How does a small protein hold on to a surface where oily and charged groups sit side by side? The site on this target, a DUF6455 domain-containing protein from Rhodobacterales, mixes aromatic rings and leucines with aspartates and arginines. A binder must cover the first kind without stranding the second away from water.

The target is MGFLSYFQRLDRAGRLFNGMADRMGVDVRADNGSEAGVAAYRGALMRCANCARPETCAGWQVEHHTAAAPPDYCRNRDVLEAMMRS

The starting minibinder is HVKKMVKKIINYFKKKFGKKFAEKLRDFMDEIVEEHKKGKLSEKEFEKYRKDFSKLARKLAKKVANYEYSENFITMQAEDALDFVIAELKKQ

Structure prediction before any mutation:
């Protein structure tokens, strides 16, 4: 049963997504719980969980305290930029 | 061995989000397991439980969310955990 390794992978993805959002000034601690918002967050998390460059992302975040945009390879660019405008 | 799976899930949640969070989710998961034993739950009944569980999980997640673990993240992990439990129940 591999569900614990699945949870651990999601935990890393969550830390990377949240870390990127923090650098952009985006608050991903949503509290409304709307179905659309939850679905969007789930999609973003799955994109991070399947990211080809998780260690590159982690290293980039160490070197950048703030950022106007995520790195070019980030598959969550559109969702993060949309959250900045909201 | 769904009971063993629930125990492992709850121990994981207890370590990450605390005893109160874990025990409330355990109570809900135990109810689903027991009702399935009494008579196989239909897909419609599983979906009703999923919706009710998601509402409970989000309410509990609001209490334990912090800078590291957002409400949405915690709710998602709880929902995925129930999906594993339901998948195991469907094997029976």
């Amino acid at each position: 049963m591999g569900f614990l390794s699945y949870f651990q992978r999601l935990d890393r993805a969550g830390r990377l997504f949240n870390g990127m959002a923090d650098r952009m000034g985006v608050d991903v601690r949503a509290d409304n719980g709307s179905e659309a918002g939850v679905a969007a967050y789930r999609g973003a998390l799955m994109r991070c969980a399947n990211c080809a460059r998780p260690e590159t992302c982690a290293g980039w975040q160490v070197e950048h305290h703030t950022a106007a945009a995520p790195p070019d390879y980030c598959r969550n660019r559109d969702v993060l930029e949309a959250m900045m405008r909201s | 061995h769904v009971k063993k799976m629930v125990k492992k899930i709850i121990n994981y949640f207890k370590k990450k989000f605390g005893k109160k969070f874990a025990e409330k989710l355990r109570d809900f998961m135990d109810e689903i397991v027991e009702e399935h034993k009494k008579g196989k739950l239909s897909e419609k009944e599983f979906e009703k439980y999923r919706k009710d569980f998601s509402k409970l999980a989000r309410k509990l997640a609001k209490k334990v969310a912090n800078y590291e673990y957002s409400e949405n993240f915690i709710t998602m992990q709880a929902e995925d955990a129930l999906d594993f439990v339901i998948a195991e129940l469907k094997k029976q």

All structures and binding changes here are computed predictions, unconfirmed by measurement. Swaps always refer to the binder, and each candidate is compared with the working design, the best so far.

Suppose M76L+Q77Y were introduced: what would happen to binding? Probably little. In the binder's fourth helix, L76 still meets target L10 and R42 but loses methionine's reach to L45 and M46. Y77 keeps a hydrogen bond to the backbone of target F7 and adds ring contact with F7 and L10. Loss and gain may cancel, and neither swap is kept.

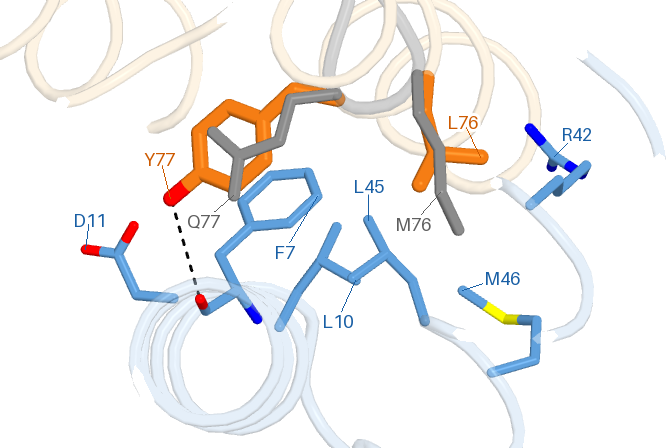
M76L+Q77Y near target F7, L10, L45 and M46, with old side chains gray, new ones orange and target residues blue. In every panel, a dashed line is a polar contact in that particular model; a bond that most other predictions lack is treated as absent in the text.

Were the binder to carry R58Q+D80N, how would it fare? Likely on par, so the working design stands. R58, in the third helix, only grazes the target, and Q58 finds no steady partner. N80 stays against target Y6 but gives up aspartate's hydrogen bond to it and the salt bridge to R42, which suggests these are dispensable here.

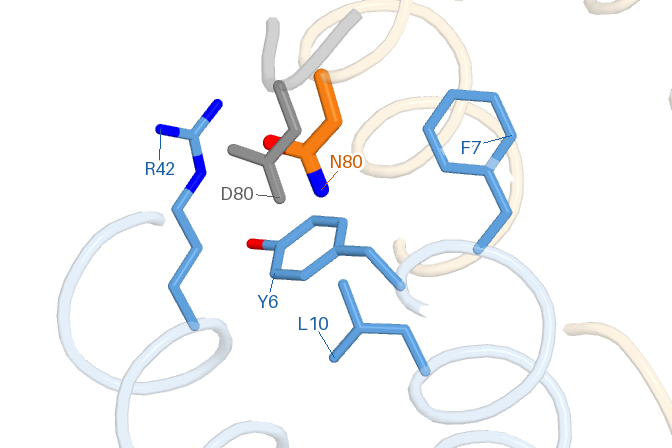
D80N beside target Y6 and R42.

How does binding shift, if at all, with Y12K+Y67E? It is predicted to shift downward, and the pair is dropped. Y12, in the first helix, covers target L4 and F7, while loop residue Y67 brushes target R29. With both rings replaced by charges, no reliable bound arrangement emerges, and the blame cannot be divided.

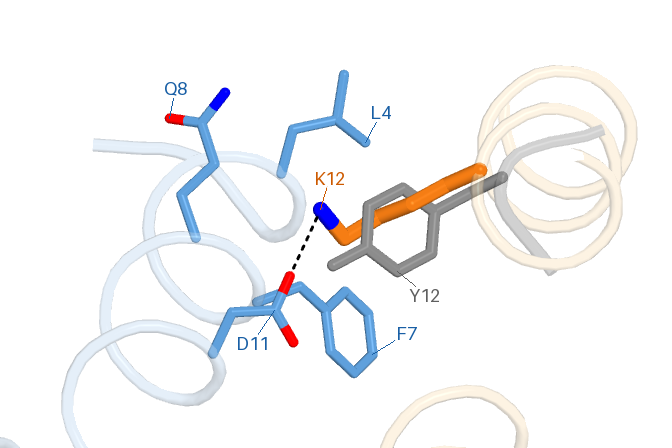
Y12K with target L4, F7 and D11.

What is the impact of N72Y+F84L? Predicted binding strength decreases, so both are discarded. In the fourth helix, N72 lies against target Y41, and F84 nestles among target F3, Y6 and F7. The new placement is uncertain, but tyrosine may crowd its spot, or leucine may fill the aromatic cluster poorly.

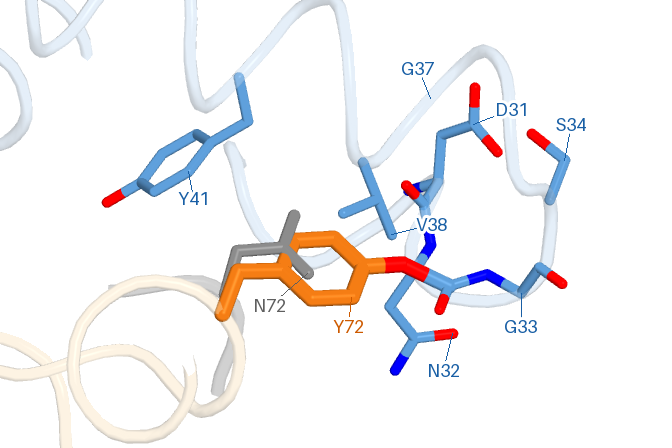
N72Y near target N32, G37, V38 and Y41.

Is F73L+M76L neutral? No, it is predicted to be detrimental and is left behind. Neighbours on the fourth helix, F73 and M76 together cover target L10, Y41, L45 and M46. Leucines may fit this hydrophobic patch less well, though the model is too unsure to show it.

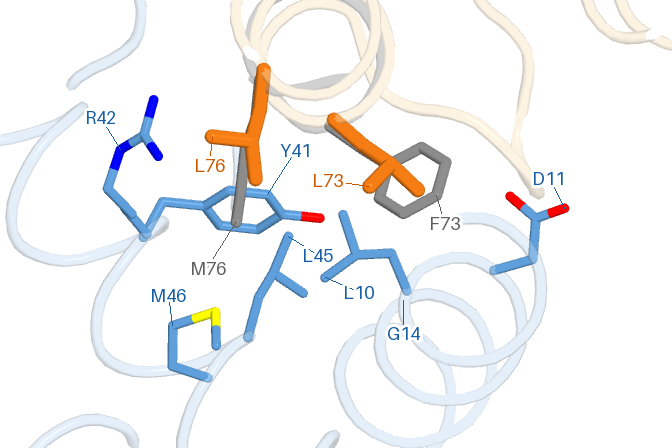
F73L+M76L facing target L10, Y41, L45 and M46.

What would happen with E68K+F84E? Binding would probably weaken sharply, ruling the pair out. Loop residue E68 bonds to target N18 through its backbone, which lysine could also offer. The likelier trouble is a charge replacing F84 among the target's aromatic rings, although no dependable complex confirms this.

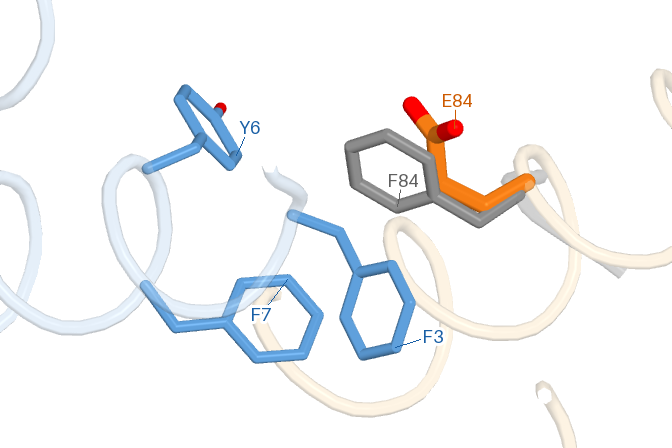
F84E among target F3, Y6 and F7.

How would a binder carrying K8R+F73E fare? Likely better, and it becomes the working design. R8, in the first helix, touches target F3 as lysine did. E73 keeps contact with target Y41 but surrenders L10, G14 and L45, and sits near the like-charged D11. Binder Y12 gains a hydrogen bond to target D11 and binder F13 reaches target F7, yet the contacts do not really explain the gain.

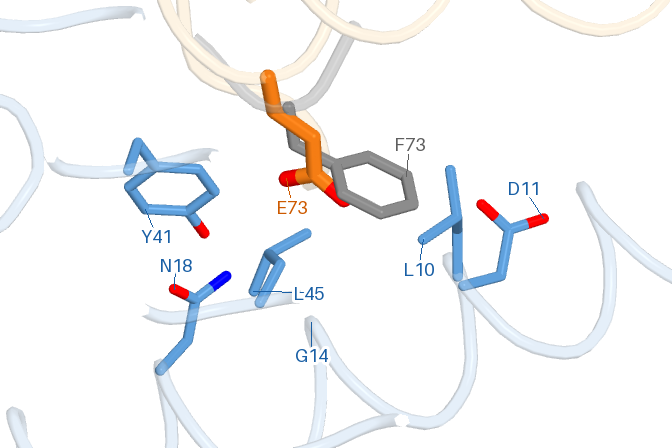
F73E near target D11, N18, Y41 and L45.

Does binding shift with S70P+T75S? The prediction shifts upward, and both swaps carry forward. S70, just before the fourth helix, now only skims the target, whereas P70 rests against target N18, V28 and R29. Proline may also stiffen the loop. S75 preserves threonine's contact with target V38.

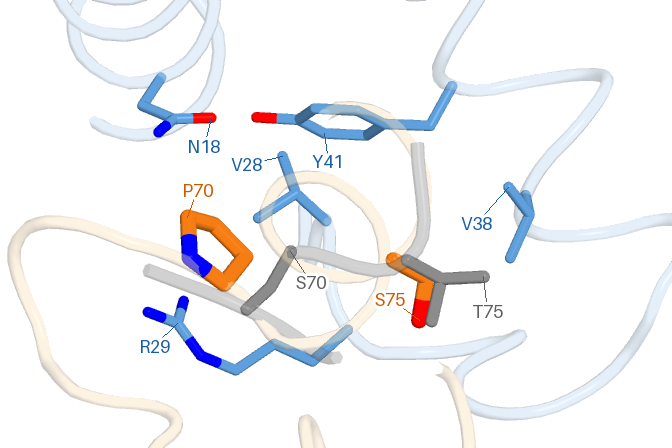
S70P+T75S with target N18, V28, R29 and V38.

What does I9E+Y12E do to binding strength? It falls steeply in the prediction, and the pair is rejected. These first-helix positions cover target F3, L4 and F7, and Y12 bonds to target D11. No trustworthy arrangement results, plausibly because carboxylates suit neither an oily surface nor a neighbouring aspartate.

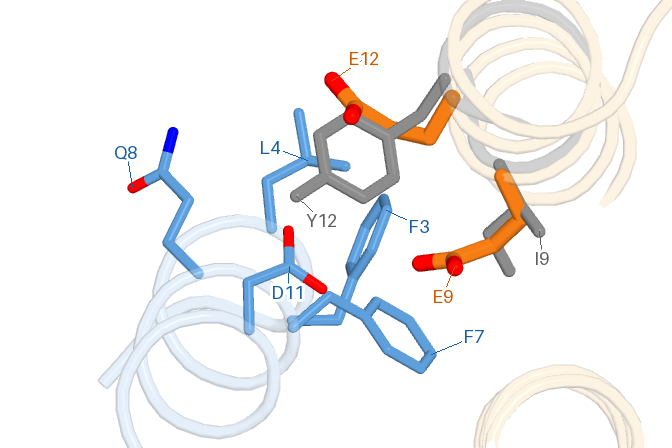
I9E+Y12E laid onto the earlier design's pose, beside target F3, L4, F7 and D11.

Is N72W+M76Y a neutral change? No, it is predicted to be severely detrimental and goes no further. N72 now hydrogen-bonds to the target backbone at D31, G33 and G37, while M76 lies among target L10, R42, L45 and M46. Large rings may not fit these close quarters, though their placement is unresolved.

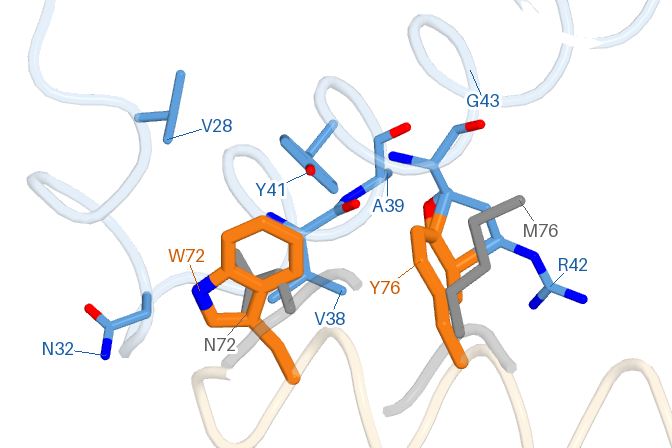
N72W+M76Y near target N32, V38, Y41 and R42.

Suppose M76Q+F84R were introduced: what then? Binding would probably be far weaker, so the working design stays. Both of these fourth-helix residues face hydrophobic patches on the target. The model cannot settle on a complex, consistent with the cost of burying an amide and a charge.

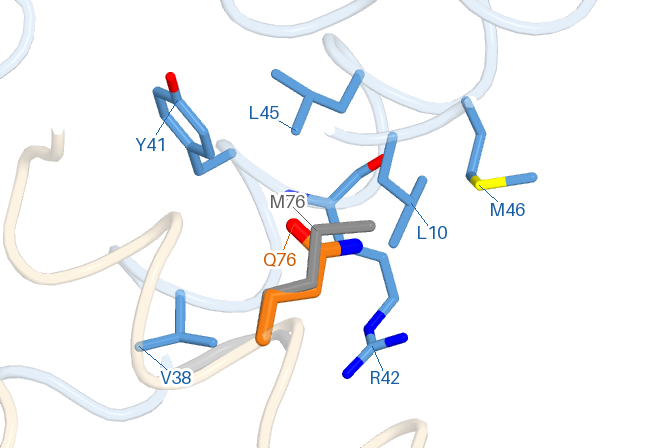
M76Q laid onto the earlier design's pose, among target L10, R42, L45 and M46.

How would R8E+I9L fare? Likely about level, and it is not adopted. E8 still touches target F3 despite the reversed charge, suggesting that charge matters little there. L9 keeps isoleucine's hydrophobic contact with F3 and extends to F7, while binder A81 loses touch with that ring.

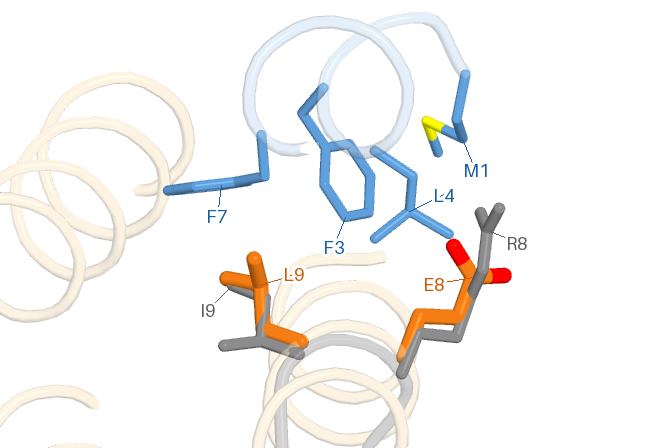
R8E+I9L beside target F3 and F7.

Which way does binding shift with Y12K+E71A? Strongly upward, by prediction, making this the working design. K12 retains only target L4 from tyrosine's contacts, and A71, in the fourth helix, meets target N32 as glutamate did. Binder R58 gains target E35, and binder K62 gains N32 and G33. Removing a negative charge near the target's acidic loop may let the third helix approach, but neither swap is tested alone.

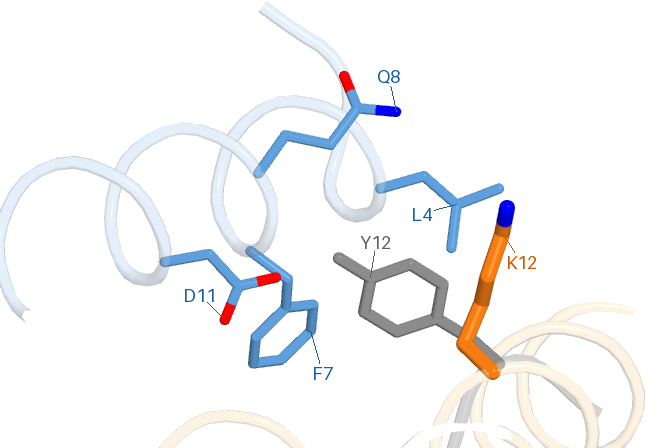
Y12K with target L4, F7, Q8 and D11.

What is the impact of Y67E+E68H? Predicted strength drops heavily, and both are set aside. By now, loop residue Y67 hydrogen-bonds to target D22 and both bonds to and leans on R29. E67 merely grazes R29, and H68 is as marginal as the glutamate it replaces. Losing the tyrosine is the probable cause.

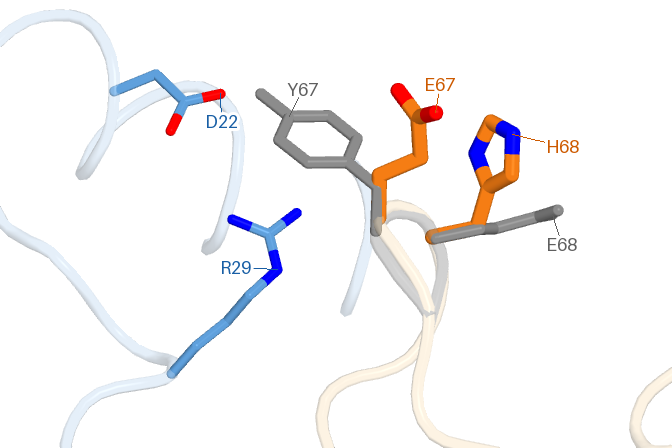
Y67E+E68H near target D22 and R29.

Is K40P+Q77Y neutral? Yes, it is predicted to be, and the working design remains. Loop position 40 has no steady target contact either way. Y77 keeps glutamine's contact with target F7, adds L10, and bonds to the backbone of L10 and D11. Binder M5 and R8 slip off target F3, perhaps offsetting this.

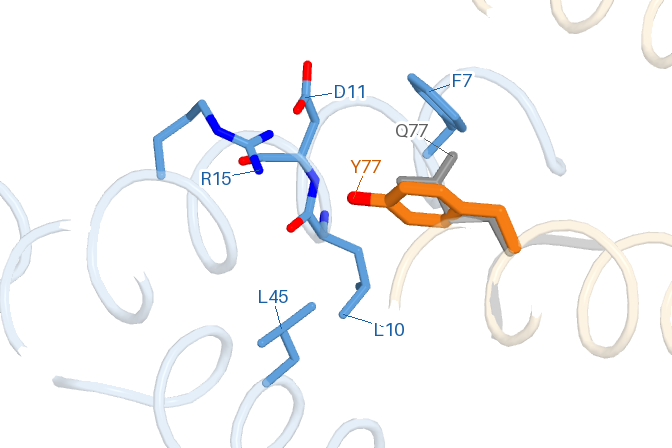
Q77Y beside target F7, L10 and D11.

What would Y67K+E79Q do? It would probably weaken binding, and is not retained. K67 keeps the backbone bond to target R29 but loses the ring contact and the bond to D22. In the fourth helix, Q79 reduces a salt bridge with target R42 to a hydrogen bond. Either loss could matter.

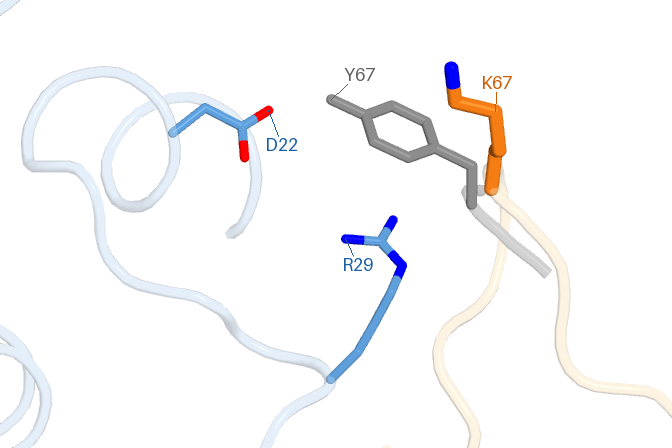
Y67K near target D22 and R29.

Were the binder to carry F13I+R58Y, how would it fare? Likely worse, so neither is taken up. In the first helix, I13 loses phenylalanine's contact with target F7. Y58 bonds to target D31 and N32 but abandons arginine's contacts with E35 and V38, and binder K62 and A71 leave N32. The new bonds apparently do not repay these losses.

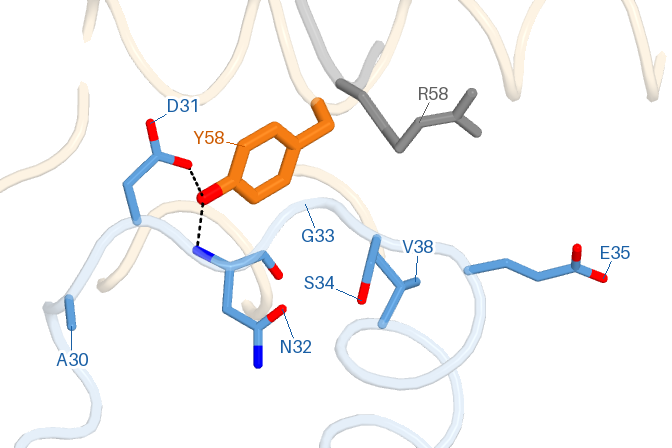
R58Y beside target D31, N32, E35 and V38.

Which design comes out best? It carries K8R+Y12K+S70P+E71A+F73E+T75S and is predicted to bind far better than the start, with a confidently modelled interface.

Its sequence is HVKKMVKRIINKFKKKFGKKFAEKLRDFMDEIVEEHKKGKLSEKEFEKYRKDFSKLARKLAKKVANYEYPANEISMQAEDALDFVIAELKKQ

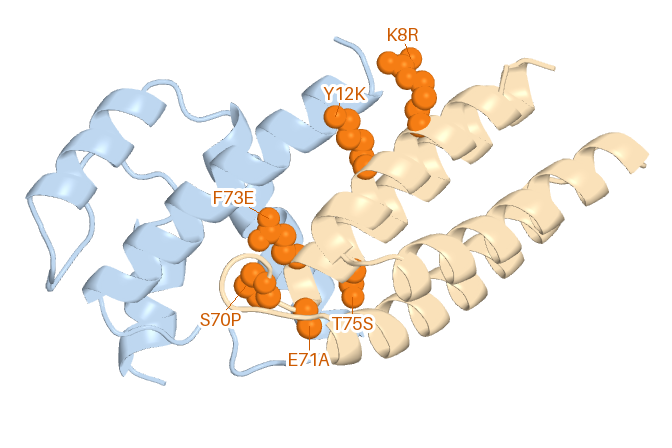
The final complex, with the target pale blue, the binder pale orange and side chains that differ from the start as orange spheres.

What, then, does this target want? The predictions favor hydrophobic cover for target F3, Y6 and F7, from binder F84, I9 and F13, and a flexible methionine at binder position 76 reaching target L10, L45 and M46. Around the target's loop they favor compact binder residues, P70, A71 and a backbone-bonding N72, with Y67 bridging target D22 and R29 and with R58 and K62 alongside. Binder K16 pairs with target D11, and binder E79 and D80 with target R42, although D80 appears replaceable.

Not every ring is needed: the best design has K12 and E73, the latter now bonding to target N18 and Y41. Since every swap came paired, single-position lessons are inferences, but the predictions argue against charges at binder positions 9 and 84, large rings at 72, bulky or polar replacements at 76, and giving up the tyrosine at 67.